A tyrosine stands out among the leucines and alanines of a mostly helical site on the target, Maturase K from Obtectomera. Facing it is a 75-residue minibinder that meets the site with its first and third helices. All structures and binding changes in this ranked series of variants are computed, not measured.

Target sequence: MLANSLLLSILDYADASYPNLTKDQLNKLERLQNLAIRFIFCLRKFDHVSEFRLKLKWLPIRSRRNLHILSLLYCVLFNPKAPSYLKDKFEYIRNNMEELRASRSLMLKLPVHRTKFYAQSFTVQAIKLWNSLPLHKRKAESLSIFKKYVKDHYLKLETI

Starting binder: MSPESQQALKTNLIRAIEKIFEGMKTSDPEERARIYRQAIVFIDRAAKIIIEAGDDDPLEKHLLKELFKVKRRLQ

Computed backbone of the complex, before any changes:
Amino acid sequence: MLANSLLLSILDYADASYPNLTKDQLNKLERLQNLAIRFIFCLRKFDHVSEFRLKLKWLPIRSRRNLHILSLLYCVLFNPKAPSYLKDKFEYIRNNMEELRASRSLMLKLPVHRTKFYAQSFTVQAIKLWNSLPLHKRKAESLSIFKKYVKDHYLKLETI
Amino acid sequence: MSPESQQALKTNLIRAIEKIFEGMKTSDPEERARIYRQAIVFIDRAAKIIIEAGDDDPLEKHLLKELFKVKRRLQ
């Protein structure tokens, strides 16, 4: 289908140019993704698209954005070349009982915040998303493995 | 590319694909052709923004290639 290749290219470009999408642009992209799915599977205007999106292995638009945020955070946490001032924004939760068992959850502390603006910041959003992942996904050995784990995680959420 | 040019690019890309889907839902051939000509206007604007930026960015180059491919298919 003529429009699908262009839509995917726009989504790939939007992922790389994070965080420049407006709320209106995200909403339009969601609508366009749903239209594309309906054309591919010959669905009616109000048919549910979620099962068919899953068949294509397409992430919902906002899950694509979450994958991008998490990929950036993974690089900050585990790439030794990442600037120390970025690494210093994140602190692991340390529990003496869990450390005595030689076990680490890799969960990050949510910083104390007093404003709604800071609560919506990249740092707070990234920490919330990171802590929502199962532990084995946070332990991924590489960025490429991590991206696959997170994509599969969000695709499985579509089946609930 | 400047933040303003990036936003203009995204706006024209979204408008182009909105018009393409509108045309795909239009059964009257004359009206469909008119809608596709509108999509081509947005495609041309997006392509111009990429070309004028002159960035050596693989994603922008791929996007430009897809824009020309789609334009040929709409004509």

Every mutation is in the binder. Each step is compared with the working design, meaning the best variant so far.

Do L13N and I17L give the binder better affinity than it starts with? Yes, predicted affinity is better, and both are carried forward. On helix 1, N13 lies against target I10 as the leucine did. Binder L17 keeps the isoleucine's hydrophobic partners, target L6, L7, I10 and L32, but not A3. Elsewhere, helix 3 adds packing against target S5, I10 and D12, while binder E18 loses its salt bridge to target R31. The helices may seat better, though neither mutation can be credited alone.

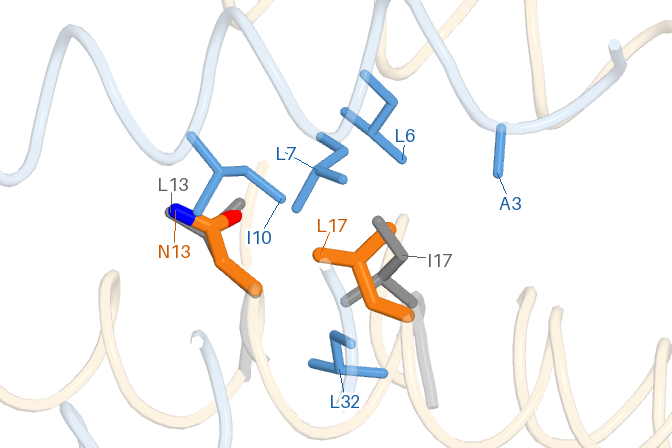
I17L and L13N, with old side chains in gray, new ones in orange, and target A3, L6, L7, I10 and L32 in blue. Dashes in these pictures mark polar contacts in a single prediction; the description keeps to bonds found in a majority of the models.

What is the binding outcome of E18R with L67F? A large predicted reduction, so both are dropped. Binder E18 had rested against target L32, and binder L67, on helix 3, against target L6. The variant cannot be placed on the target with confidence, leaving no new contacts to read. Repulsion from target K28 and R31, or crowding by the larger ring, are only possibilities.

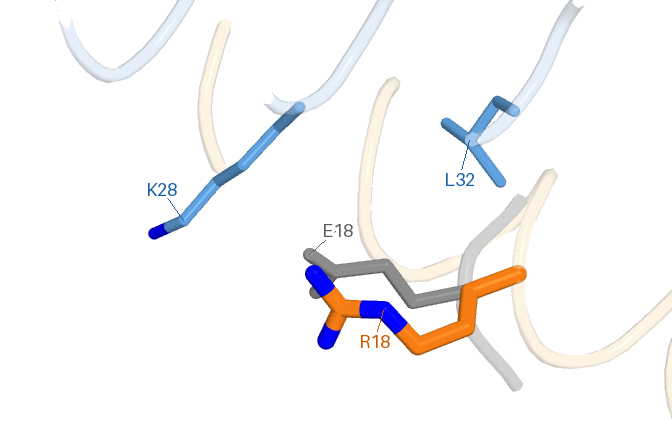
E18R with target K28 and L32.

Does Q7T give the target a stronger partner than the working design? No, a much weaker one is predicted, and Q7 stays. This helix 1 glutamine hydrogen-bonds to target Q25, whereas threonine makes no lasting contact, probably because it is too short. Farther along the helix, binder F21 and K25 also lose touch with target F39.

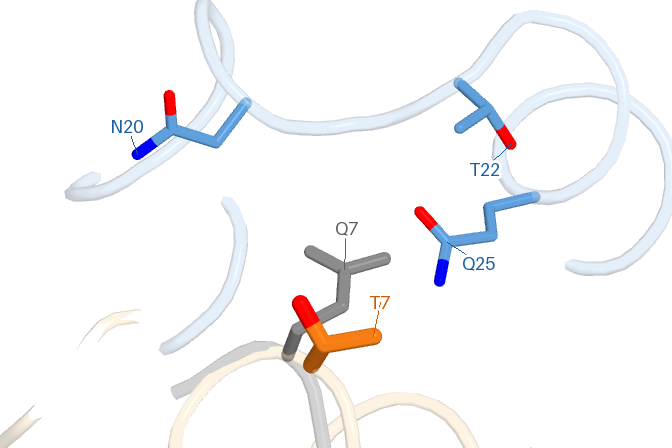
Q7T with target N20, T22 and Q25.

Does the binder bind better with F21H? No, modelled binding is far worse, and F21 is retained. Its ring projects from helix 1 into a hydrophobic patch that includes target L32, L35, A36 and F39. With histidine, no reliable bound arrangement emerges. A smaller, more polar ring is probably a poor match for that oily surface.

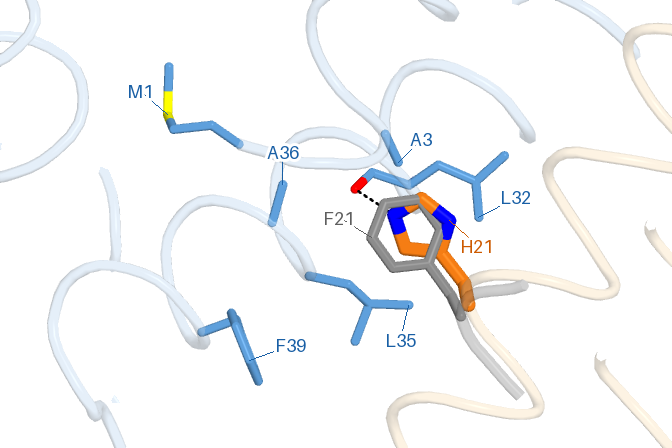
F21H with target M1, A3, L32, L35, A36 and F39.

Does V70T bring better affinity than the working design has? Yes, computed affinity improves, and T70 is adopted. Threonine has nearly the shape of valine, with a hydroxyl replacing a methyl, and either one touches target L6 from helix 3. Binder M24 gains contact with target L2, while binder L59 leaves target D12. These small shifts do not clearly explain the gain.

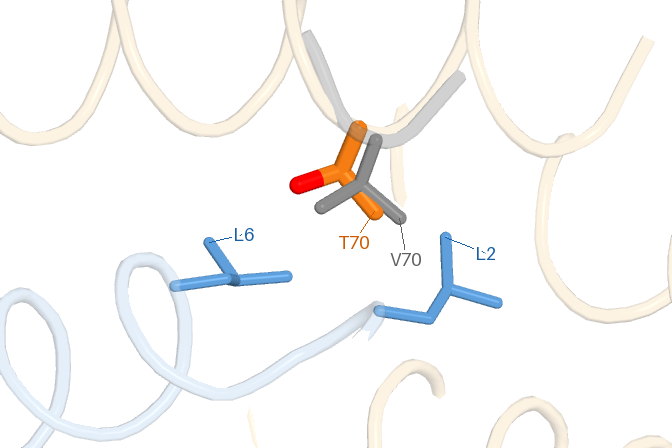
V70T with target L2 and L6.

What does I14L do to binding? It brings a large predicted reduction, so I14 stays. Both side chains sit in the middle of helix 1 against target Q25, K28 and L29, and the only new contact is between binder F21 and target A3. The contacts do not account for the loss, although isoleucine's branch near the backbone may fit this spot more closely.

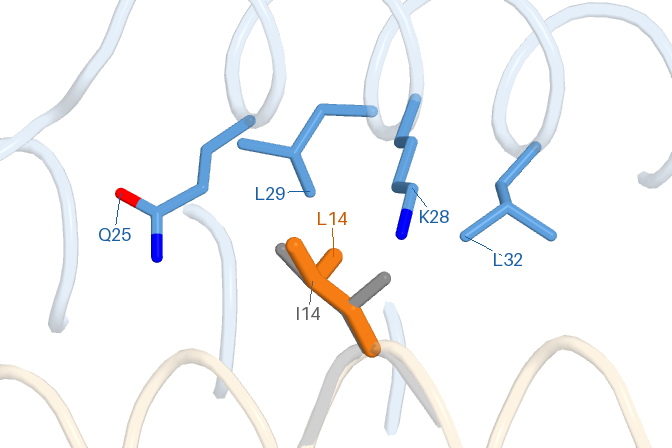
I14L with target Q25, K28, L29 and L32.

Do S5D, K10M and F68L together make a stronger partner for the target? Yes, a stronger one is predicted, and all three join the working design. On helix 1, K10 had hydrogen-bonded to the backbone of target N20 and touched target L21. Methionine gives up that bond and nestles among target I10, Y13, L21 and L29, while binder K25 gains target L35. Binder positions 5 and 68 have no persistent target contact before or after. A flexible, nonpolar M10 is therefore the likeliest contributor, though it is not tested alone.

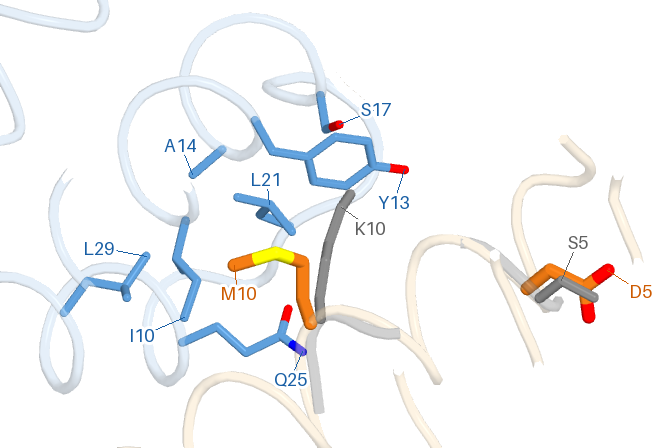
K10M and S5D with target I10, Y13, L21, L29 and their neighbors.

Is the target bound better with M10L, F21H and T70V? No, predicted binding is far worse, and none is kept. Binder L10 touches target I10, A14 and L21 but misses Y13 and L29. Binder H21 holds target L32 and L35 while losing M1, A36 and F39. Binder V70 adds target L2 to its contact with L6, but binder I20 and M24 both lose that same L2. Histidine and valine have each fared worse in a single comparison, so the cost of M10L itself is unknown.

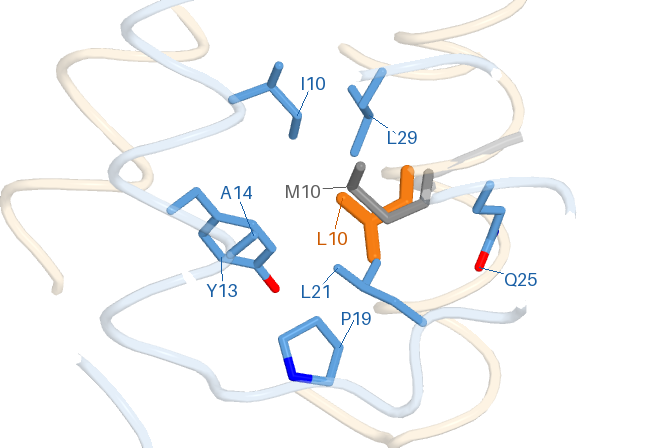
M10L with target I10, Y13, A14, L21, L29 and their neighbors.

Do Q6R and K25D raise affinity above that of the working design? No, expected affinity is about equal, and neither is adopted. Early in helix 1, Q6 hydrogen-bonds to target N20, whereas arginine only grazes target Y13 and N20. At the other end, K25 lies along target L35 and F39, whereas the short aspartate just brushes F39. These outer contacts appear to be dispensable.

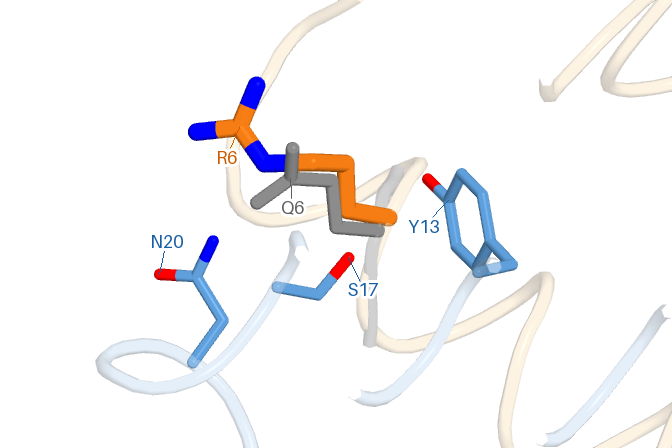
Q6R with target Y13, S17 and N20.

How does binding respond to D5S and R73M? No meaningful shift is predicted, so the working design stands. Binder position 5 remains off the interface. On helix 3, M73 meets target L2 just as arginine did, suggesting that this contact uses the side chain's carbon stem more than its charge.

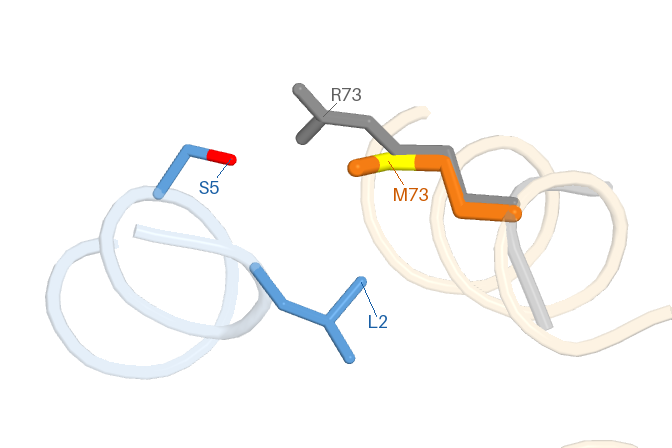
R73M with target L2 and S5.

Does the target get a stronger partner with L63I? No, the modelled partner is weaker, and L63 stays. From helix 3, leucine reaches target S9, I10 and Y13, while isoleucine misses I10. Binder M10 also loses target L29, and binder L59 replaces E60 against target Y13. Moving the branch toward the backbone may keep this side chain from settling as deeply.

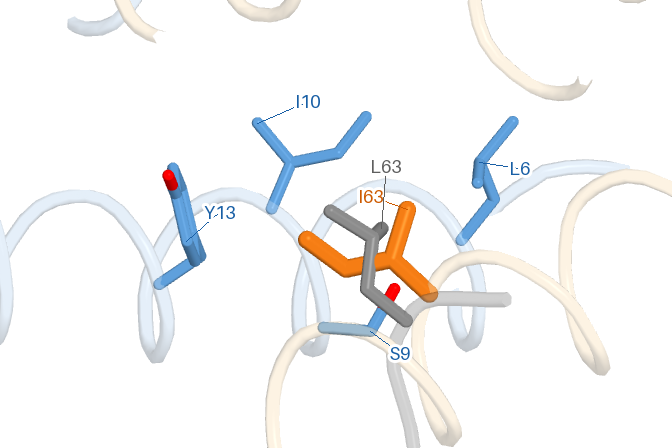
L63I with target L6, S9, I10 and Y13.

Does the binder hold the target better with F21E and K69R? No, computed binding is worse, and both are set aside. Binder E21 and E18 form salt bridges with target R31, but of the ring's former partners only target L35 remains. Binder K25 also loses target L35 and F39. Position 69 on helix 3 hardly reaches target S5 with either residue, so the likely explanation is that charge pairing fails to repay the lost hydrophobic packing.

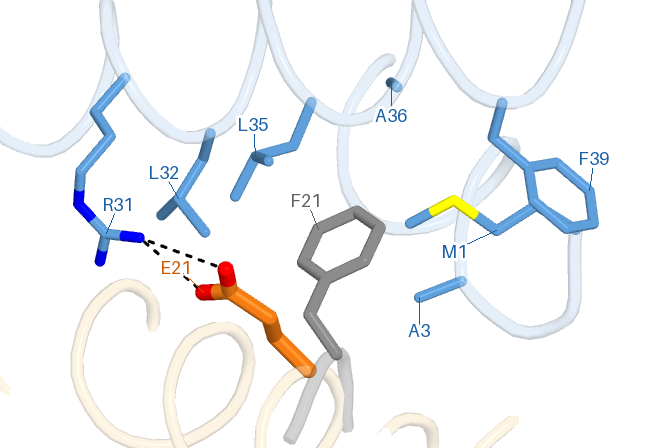
F21E with target R31, L32, L35, F39 and their neighbors.

Does F21H paired with L59Y give better affinity? No, predicted affinity is poorer, and neither is carried forward. Histidine again touches only target L32 and L35. On helix 3, Y59 keeps leucine's contact with target D12 and adds Y13 and A16. Meanwhile, binder Q6 switches hydrogen-bond partners, and binder Q7 loses its bonds to target N20 and Q25. The drop is milder than with F21H alone, but the working design has changed since then, so the tyrosine is not necessarily the reason.

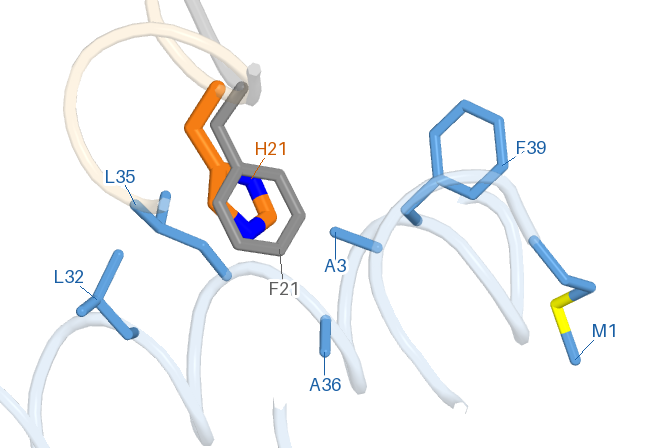
F21H beside target M1, A3, L32, L35, A36 and F39.

What is the binding outcome of Q6R, F21I and R73Q? A large reduction is expected, and all three are dropped. Binder R6 again gives up the hydrogen bond to target N20, and binder Q73 still touches target L2. Binder I21 keeps only target L35 from the ring's patch, and binder Q7 loses its bond to the target's N20 backbone. Since positions 6 and 73 have tolerated change, the missing ring is the main suspect: being hydrophobic may not be enough without its reach.

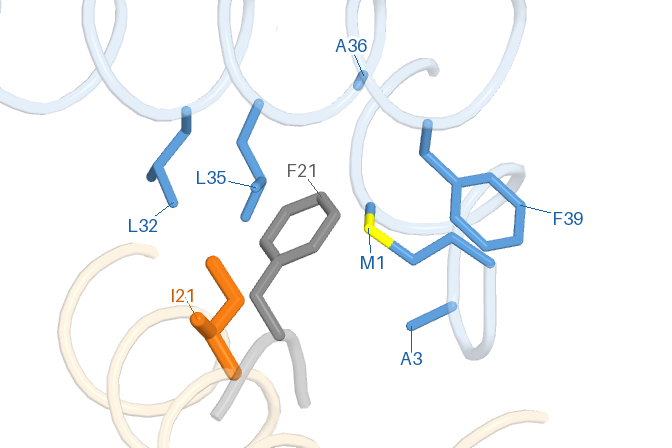
F21I with target M1, A3, L32, L35, A36 and F39.

Do I14E and L59A offer the target a stronger partner? No, a far weaker one is predicted, and neither is kept. Binder E14 stays against target K28 and picks up L32, but leaves Q25 and L29. The small A59 touches target Y13 instead of D12, and binder Q7 loses its hydrogen bond to target Q25. Putting a charge where isoleucine was packed is probably costly, though L59A may share the blame.

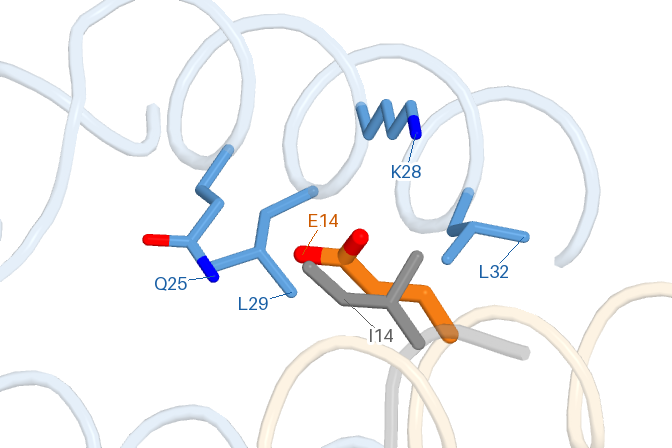
I14E with target Q25, K28, L29 and L32.

Does the binder bind better with N13M? No, modelled binding is about the same, and N13 stays. Methionine keeps the contact with target I10 and extends to target Y13. However, binder E60 loses that tyrosine, and binder M10 trades target L29 for A14, so the gains and losses may cancel.

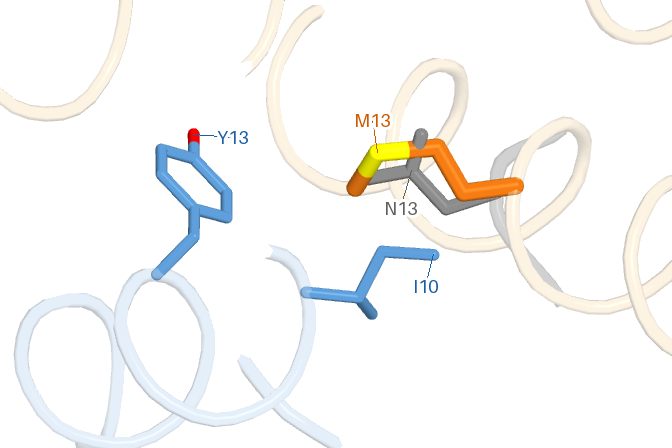
N13M with target I10 and Y13.

Do Q7S, T11S and E18V improve on the working design's affinity? No, predicted affinity is much poorer, and none is adopted. On helix 1, Q7 and T11 both hydrogen-bond to target Q25, and Q7 also bonds to the backbone of target N20. The serines only skim target Q25, and V18 scarcely reaches target L32, where glutamate had rested. The lost hydrogen bonds are a plausible cause, in line with Q7T, but the three effects cannot be separated.

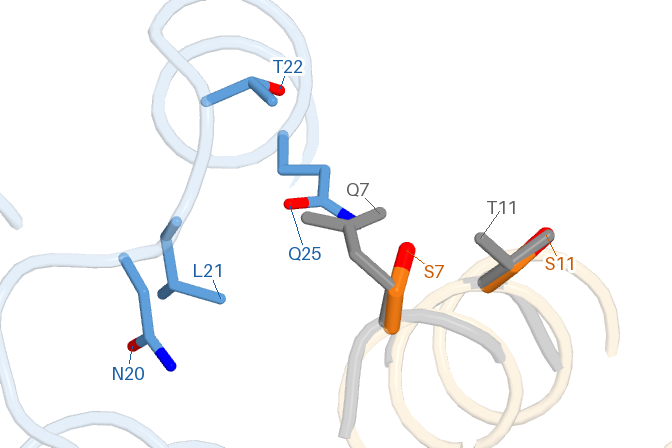
Q7S and T11S with target N20, L21, T22 and Q25.

The best design overall comes from the seventh step and is predicted to bind far better than the start. It carries S5D, K10M, L13N, I17L, F68L and V70T, and its interface is modelled with confidence.

Final sequence: MSPEDQQALMTNNIRALEKIFEGMKTSDPEERARIYRQAIVFIDRAAKIIIEAGDDDPLEKHLLKELLKTKRRLQ

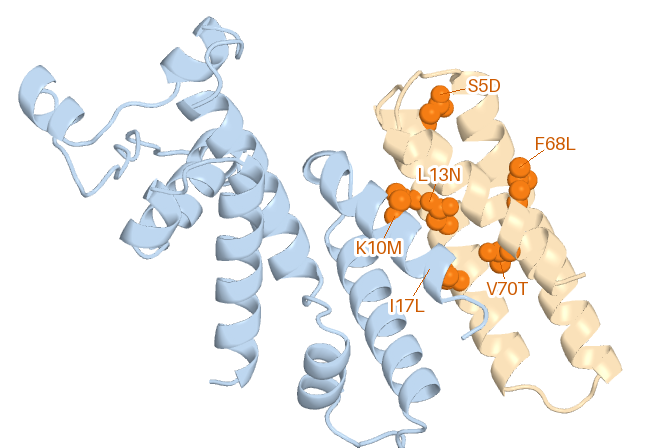
The whole final complex, with the target in pale blue, the binder in pale orange and side chains that differ from the start as orange spheres.

Against this target, the predictions favor a closely fitted hydrophobic stripe along binder helix 1. It has a flexible methionine at 10 beside target Y13 and L21, isoleucine at 14 against target L29, leucine at 17 against target L6, L7 and I10, and phenylalanine at 21 spanning target L32 to F39. Single mutations support I14 and F21, while M10 and L17 are supported only in combinations. Next to the stripe, the predictions favor a glutamine at 7, long enough to hydrogen-bond to target Q25 alongside binder T11. On helix 3, they prefer leucine at 63 against target I10 and Y13, and threonine over valine at 70.

Binder positions 5, 6, 13, 25 and 73 appear more forgiving. The changes to avoid, on these predictions, are shortening Q7, replacing the F21 ring with a polar, charged or smaller side chain, and treating leucine and isoleucine as interchangeable at 14 or 63.